Student: How does an antibody grip a surface crowded with glutamates when an arginine and a lysine lie right beside them? That is the problem at this site on a bacterial EfeO-type cupredoxin-like domain-containing protein.

The target sequence is: MRNRFLPLFAALAIVGNVHAATPEAALAIKNHQFEPSELRVPAGQRIKLVVHNQDNTAEEFESHKMNREKVIPGGAKATIYIGPLKPGRYEFFGEYNEATAKGVVIAE

The starting antibody Fv is: VH: QVQLVQSGAEVKKPGSSVKVSCKASGYIFAYHRLSWVRQAPGQGLEYLGYIEPEDGSANYNDKFKGRVTITADKSTSTAYMELSSLRSEDTAVYYCARLRSSDTEWFRVVWGQGTMVTVSS VL: DVVMTQSPLSLPVTLGQPASISCRSSQSLQNSDGTNFLYWFQQRPGQSPRRLIYKGSNRDSGVPDRFSGSGSGTDFTLKISRVEAEDVGVYYCMQRYDFLITFGQGTKLEIK

Predicted complex (target, then binder):
């Protein structure tokens, strides 16, 4: 029963390749929305966030709480390093489509 | 407080190049786009391009593509703009700037003091 | 490329009187949620530009309330309700809807 939280950690899209690498998480932008809109990451660690903009128009990943902004051209991928984060909720949004492109990073 | 401090004025001959520096303080340099804008005497503002300092990716106004190179050194929190094959019409004040769309203390618009580059034979 | 056209290019104004500057873009600067990616900057003589208005109508922090922005899509206006001596300078509209930022030609405001 106690080990049932391990699947949740494994669901953080661990890129289990070769090295003791920075934890990696993935986001997509589709139809002016972030997928997933809720992203769980380990607190206290630097995270490599890979964002693939699948729309043909530019977007900007922006978070006041994470002190981040990054323009992502249509069709492009961008790497955004975040953290280390204290435990908590860190809202982010797409500056060009704030009404629909929203999400939160939950550090735990 | 956020500051952008640029290198001093330069006088250059046609055909040479110039490299202007922009040292940032008061924020996490790597996390924010930094733009370059110029203004010829008596004329309006003209956008050159920007850099994302974290990964070094840059995007340029096509008018200057091939002559302008924008770079960043995260260890010194300094961005650079280099313009090659200088012509007299490149005489201008060159600014680095954080050009933000929203008004928060983390994302405020900040301009450097400007660097006069004079191209004369 | 998004072309930004300002009018007038020269604006002499009597102290205490209103001023109005128009900016027109070659394409809509409004996204699907209604946000306008249009910005107003003031450049006082000998100084770097200063942002006054962001996203069409929002006053930047520290900007006096006599400055206001309005409009949407392709047509935008900056208004100064009562011009003061320190308002002398050149005013630029700027778009950030496209990757390539572009500026209007500038409007020189002078006290007559």
């Amino acid at each position: 029963m106690r080990n049932r939280f391990l699947p949740l950690f494994a669901a953080l899209a661990i890129v289990g390749n070769v090295h003791a690498a920075t934890p990696e998480a993935a986001l997509a932008i589709k139809n002016h929305q972030f997928e997933p809109s809720e992203l769980r990451v380990p607190a206290g660690q630097r995270i490599k966030l890979v964002v693939h903009n699948q729309d043909n128009t530019a977007e900007e990943f922006e978070s006041h709480k994470m002190n981040r902004e990054k323009v992502i051209p249509g069709g492009a991928k961008a790497t955004i390093y975040i953290g280390p984060l204290k435990p908590g909720r860190y809202e982010f949004f797409g500056e060009y489509n704030e009404a629909t492109a929203k999400g939160v990073v939950i550090a735990e | 407080q956020v500051q952008l401090v640029q290198s001093g004025a330069e006088v250059k001959k046609p055909g040479s190049s110039v490299k202007v520096s922009c040292k940032a303080s008061g924020y996490i340099f790597a996390y924010h786009r930094l733009s370059w804008v110029r203004q010829a005497p008596g004329q309006g503002l003209e956008y050159l391009g920007y850099i994302e300092p974290e990964d070094g990716s840059a995007n340029y106004n096509d008018k200057f593509k091939g002559r302008v190179t924008i770079t960043a050194d995260k260890s010194t929190s300094t961005a650079y703009m280099e313009l090659s094959s200088l012509r007299s019409e490149d005489t201008a004040v060159y600014y680095c700037a954080r050009l933000r769309s929203s008004d928060t203390e983390w994302f405020r618009v900040v301009w450097g003091q400007g660097t006069m580059v004079t191209v004369s034979s | 490329d998004v072309v930004m056209t300002q009018s007038p290019l020269s604006l002499p104004v009597t102290l205490g009187q209103p001023a109005s500057i128009s900016c027109r873009s070659s394409q809509s600067l409004q996204n699907s949620d209604g946000t306008n990616f249009l910005y107003w900057f003031q450049q006082r003589p000998g100084q770097s530009p200063r942002r006054l208005i962001y996203k069409g109508s929002n006053r930047d922090s520290g900007v006096p309330d006599r400055f206001s922005g309005s409009g949407s899509g392709t047509d935008f206006t900056l208004k100064i309700s009562r011009v003061e001596a320190e308002d002398v300078g050149v005013y630029y509209c700027m778009q950030r809807y496209d990757f390539l930022i572009t500026f209007g030609q500038g409007t020189k405001l002078e006290i007559k």

Tutor: It has to accommodate both kinds of charge, along with the nonpolar side chains among them. The structures and binding effects here are model predictions, so experiments might show something different. HC and LC mark the binder's heavy and light chains, each numbered sequentially.

Student: In CDR-H3, HC Arg100 forms salt bridges with target Glu60, Glu62 and Glu69, while HC Trp106 rests against target Asn67. What does HC Arg100Lys/Trp106Gly do?

Tutor: It is expected to hurt, so the start remains the current lead. No reliable pose emerges, and I can't separate the effect of reshaping the cation from that of removing the indole.

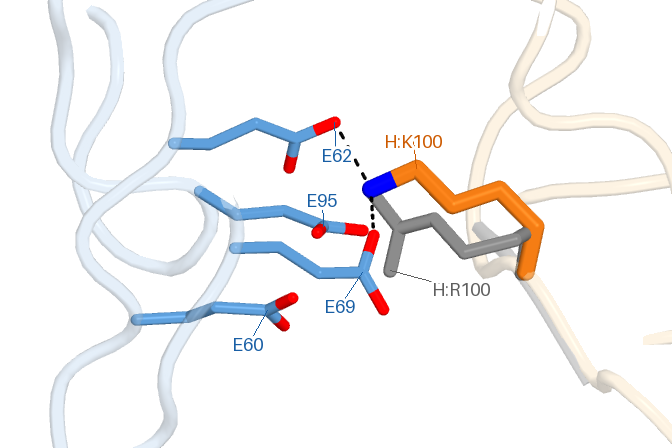
HC Arg100Lys is shown near target Glu60, Glu62 and Glu69, with the old side chain gray, the new one orange and target residues blue. Here and below, any dashes link polar atoms that lie close in one sampled model; the text counts only contacts that most of the models share.

Student: LC Asn31 hydrogen-bonds to the backbone of target Tyr96, and LC Lys55 pairs with target Glu95 and Glu98. How about LC Asn31Phe/Lys55Tyr?

Tutor: Predicted binding is weaker. The new geometry is uncertain, but phenylalanine's side chain cannot make that hydrogen bond and tyrosine cannot make salt bridges, so either loss could contribute.

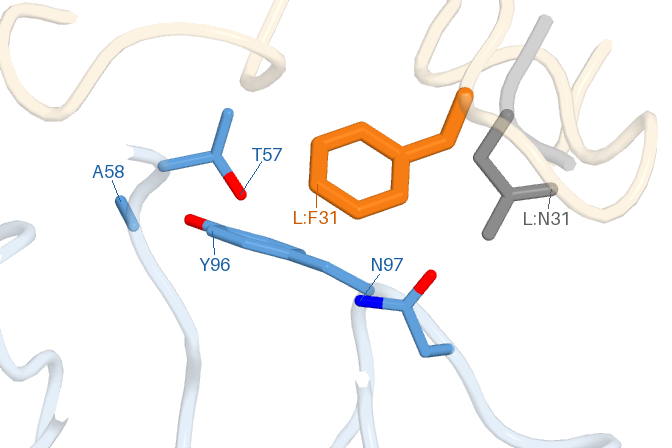
LC Asn31Phe appears with target Ala58, Tyr96 and Asn97.

Student: HC His32, in CDR-H1, hydrogen-bonds to target Asn67. What if it changes along with the glutamate-binding arginine, in HC His32Tyr/Arg100Tyr?

Tutor: That variant is computed to be unfavorable. Two bulky rings may fit poorly in this polar region, though there is no dependable structure to confirm it.

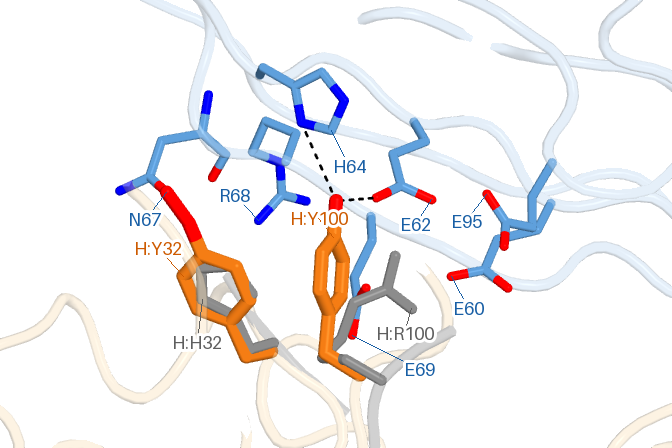
HC His32Tyr/Arg100Tyr is drawn with target Glu60, Glu62, Asn67 and Glu69.

Student: Next door, HC Tyr31 lies against target Arg68. What happens with HC Tyr31Lys?

Tutor: Predicted affinity decreases. The contacts are unresolved, but a ring can lie comfortably against arginine, whereas a second positive charge probably repels it.

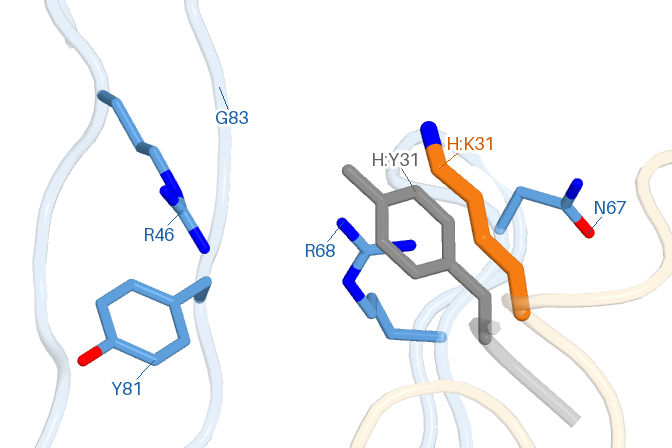
HC Tyr31Lys is shown beside target Asn67, Arg68 and Tyr81.

Student: And LC Lys55Glu, at the CDR-L2 lysine that bridges to target Glu95 and Glu98?

Tutor: It is expected to reduce affinity sharply. No pose can be trusted, but the likely cause is that attraction to two carboxylates becomes repulsion.

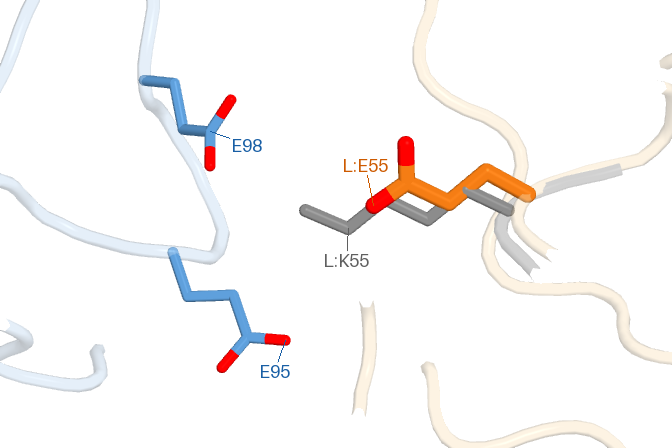
LC Lys55Glu appears with target Glu95 and Glu98.

Student: What if those same glutamates face a neutral ring, with LC Lys55Tyr alone?

Tutor: This is expected to hurt too, though less than the reversal. Again the placement is unclear, but together these swaps suggest that the positive charge itself is useful here.

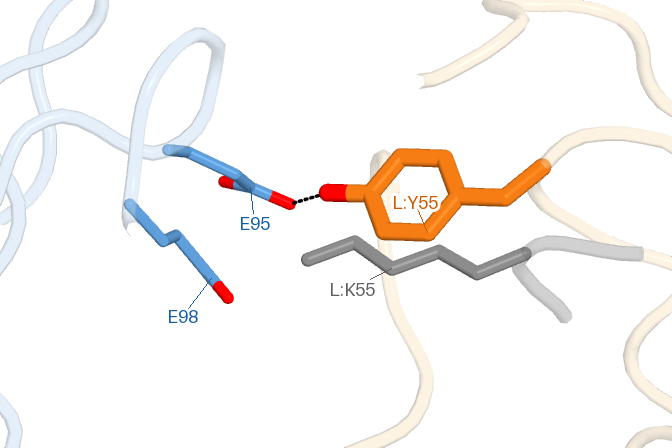
LC Lys55Tyr is drawn beside target Glu95 and Glu98.

Student: In CDR-H2, HC Glu52 leans on target Lys70 and hydrogen-bonds to the backbone of target Val71. What does HC Glu52Asp do?

Tutor: Predicted affinity increases, making this the current lead. HC Asp52 trades the backbone bond for a salt bridge with target Lys70, which HC Glu54 now pairs with as well. Being one methylene shorter apparently puts the same charge in a better place.

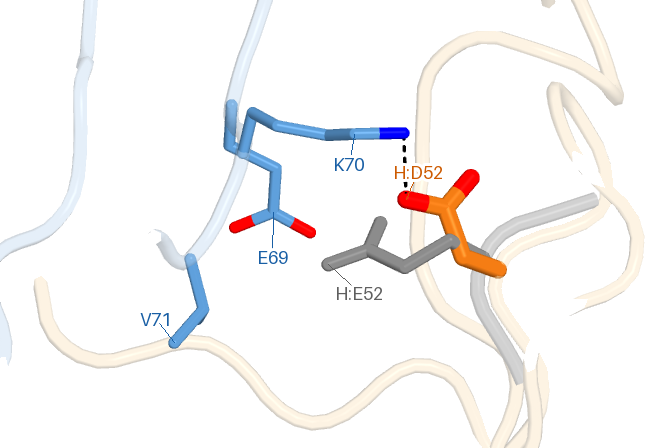
HC Glu52Asp is shown with target Glu69, Lys70 and Val71.

Student: In this lead, HC Glu54 pairs with target Arg68 and Lys70, and HC Arg100 with target Glu62 and Glu69. What about HC Glu54Arg/Arg100Glu?

Tutor: Predicted binding is much weaker, with no well-defined complex. The binder's net charge is unchanged, but each swap would put like charges together, which probably matters more.

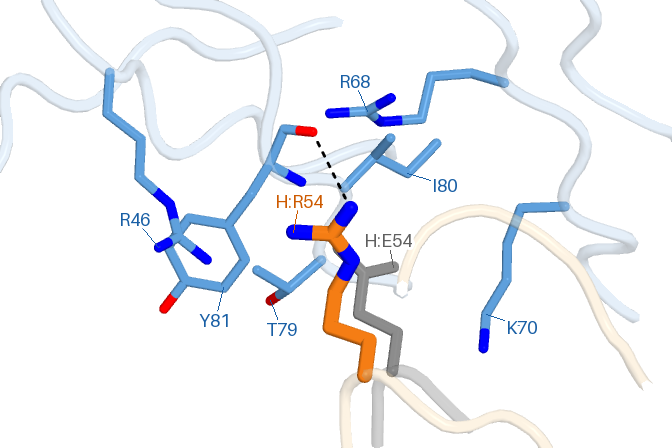
HC Glu54Arg appears near target Arg68, Lys70 and Tyr81.

Student: LC Phe99, in CDR-L3, contacts target Ala58 and Val71. Suppose it changes with that same salt-bridging arginine, as HC Arg100Ser/LC Phe99Ile.

Tutor: The pair is expected to enhance affinity, and both swaps join the current lead. HC Ser100 only grazes target Glu69, while LC Ile99 keeps the contact with target Val71. HC Phe107 gains packing along target Asn67, Arg68 and Glu69, although HC His32 loses its packing against target Asn67. Perhaps the small serine lets CDR-H3 settle closer, offsetting the lost salt bridges, but the isoleucine could also be responsible.

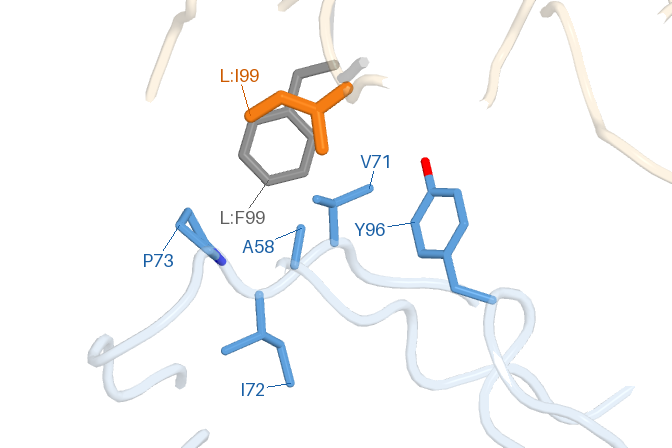
LC Phe99Ile is drawn with target Ala58, Val71 and Pro73.

Student: LC Phe37, in CDR-L1, starts out against target Glu95 and Tyr96. How does LC Phe37Asp fare?

Tutor: It is computed to be strongly unfavorable. Lacking a reliable pose, I can only infer that a carboxylate is unwelcome so near target Glu95.

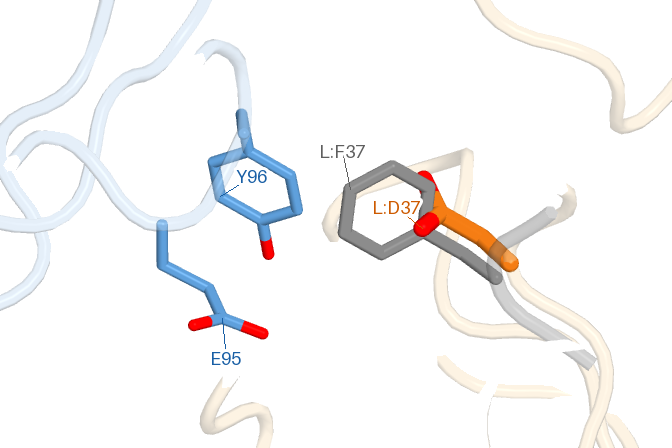
LC Phe37Asp is laid onto the earlier design's pose, beside target Glu95 and Tyr96.

Student: Besides its salt bridges, HC Glu54 bonds to the backbone of target Tyr81. HC Ser102 just brushes target Glu62 and His64. What comes of HC Glu54Gln/Ser102Lys?

Tutor: Predicted affinity decreases. HC Gln54 hydrogen-bonds to target Arg68 and the backbone of target Thr79 and Tyr81, while HC Lys102 touches target Phe93 and pairs with target Glu98. These contacts may not repay the lost bridges to target Arg68 and Lys70. HC His32 also loses a bond to target Glu69, and either swap could be at fault.

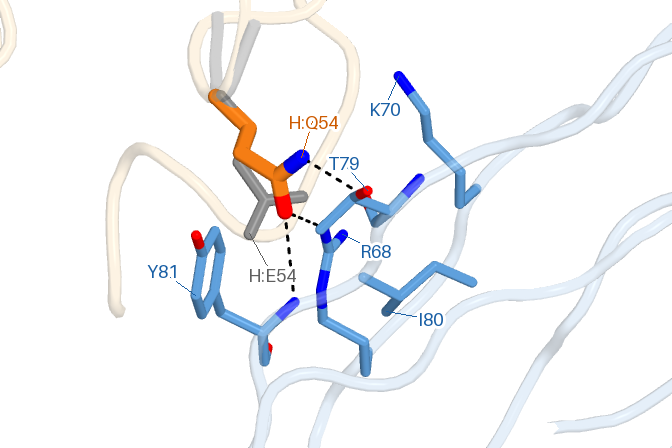
HC Glu54Gln is shown with target Arg68, Lys70, Thr79 and Tyr81.

Student: LC Tyr97 and Asp98, in CDR-L3, hardly reach target Tyr96. What about LC Tyr97Ser/Asp98Gly?

Tutor: Predicted binding is stronger, so this becomes the current lead. LC Ser97 still makes little contact, but the LC Gly98 backbone hydrogen-bonds to target Tyr96. HC Ser100 and Ser102 gain bonds to target Glu69 and Glu62, respectively, while CDR-H1 loses some contacts. Glycine's flexibility may let the loop adjust, and shedding an acid may suit this acidic surface, though neither swap is tested alone.

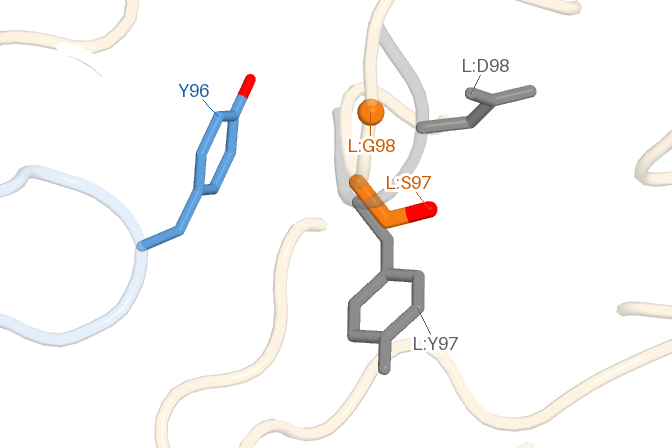
LC Tyr97Ser/Asp98Gly appears beside target Tyr96.

Student: LC Asp33 touches target Ala99 and bonds to its backbone, and LC Phe37 rests on target Tyr96. What does LC Asp33Asn/Phe37Asn do?

Tutor: Predicted affinity is essentially unchanged, and the current lead stays. LC Asn33 still touches target Ala99 without the bond, and LC Asn37 scarcely meets target Tyr96. Other contacts come and go. Since the ring can be spared in this pairing, the earlier aspartate's penalty at LC position 37 more likely reflects its charge.

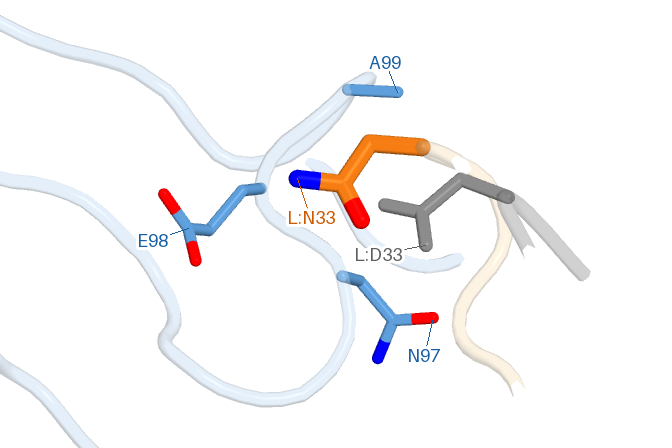
LC Asp33Asn is drawn with target Asn97, Glu98 and Ala99.

Student: HC Asp52 has its salt bridge to target Lys70. How about HC Asp52Ser?

Tutor: That swap is expected to reduce affinity. Serine still touches the lysine but cannot pair with its charge, suggesting that this position needs an acid as well as a short side chain.

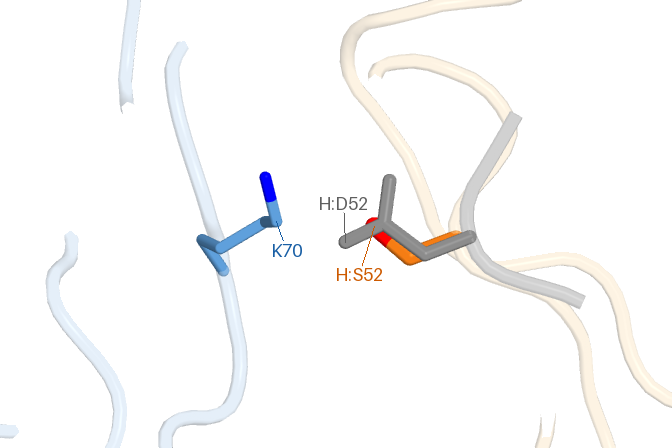
HC Asp52Ser is shown next to target Lys70.

Student: And HC Glu54Met/LC Asp33Tyr, replacing the acid that pairs with target Arg68 and Lys70 and the one that bonds to target Ala99?

Tutor: The combination is computed to be unfavorable. HC Met54 lies against target Ile80 and Tyr81, and LC Tyr33 against target Ala99, but the polar bonds at both positions are gone. Packing seems a poor substitute for them, although the cost can't be assigned to one swap.

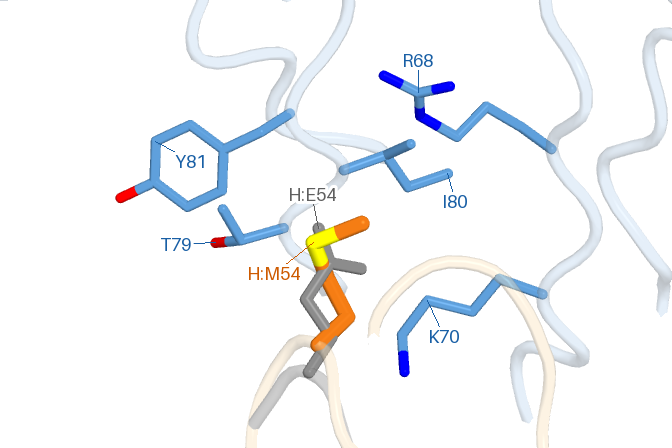
HC Glu54Met appears with target Arg68, Lys70, Ile80 and Tyr81.

Student: Which design comes out best overall?

Tutor: The one carrying HC Glu52Asp/Arg100Ser and LC Tyr97Ser/Asp98Gly/Phe99Ile. Its predicted binding is much stronger than the start's, and its interface is modelled with confidence.

Its sequence is: VH: QVQLVQSGAEVKKPGSSVKVSCKASGYIFAYHRLSWVRQAPGQGLEYLGYIDPEDGSANYNDKFKGRVTITADKSTSTAYMELSSLRSEDTAVYYCARLSSSDTEWFRVVWGQGTMVTVSS VL: DVVMTQSPLSLPVTLGQPASISCRSSQSLQNSDGTNFLYWFQQRPGQSPRRLIYKGSNRDSGVPDRFSGSGSGTDFTLKISRVEAEDVGVYYCMQRSGILITFGQGTKLEIK

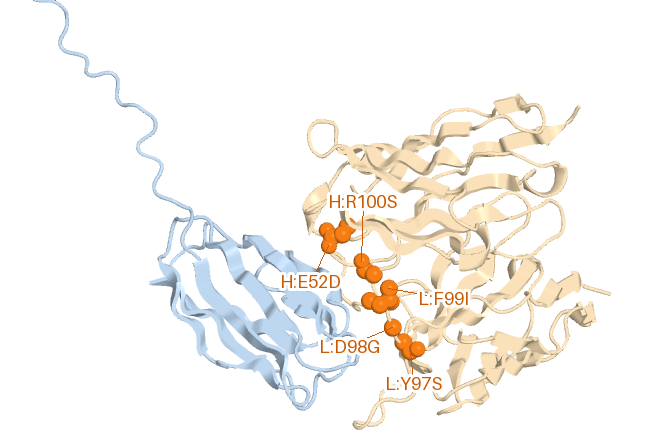
The whole final complex shows the target in pale blue and the binder in pale orange, with side chains that differ from the start as orange spheres.

Student: So what does this target want from a binder?

Tutor: The predictions favor charge matched patch by patch. Target Arg68 and Lys70 are met by a cluster of acids, HC Asp52, Glu54 and Asp55, with aspartate preferred over glutamate or serine at HC position 52. On the acidic side, LC Lys55 is favored opposite target Glu95, and LC Arg96 pairs with target Glu60.

Not every glutamate seems to need a cation, since HC Ser100, Ser101 and Ser102 hydrogen-bond to target Glu69, Glu95 and Glu62. The favored design also has small residues at LC positions 97 and 98, near target Tyr96. Packing comes from HC Tyr31 on target Arg68, HC Phe107 across target Glu62, His64 and Asn67 through Glu69, and LC Ile99 on target Ala58 and Pro73. The preferences in CDR-H3 and CDR-L3, like that for HC Glu54, rest on paired swaps and are less certain.

The predictions argue against neutralizing the CDR-H2 acids or LC Lys55, and against putting a cation beside target Arg68. Among single swaps, they most disfavor an acid at LC position 37 or 55, next to target Glu95.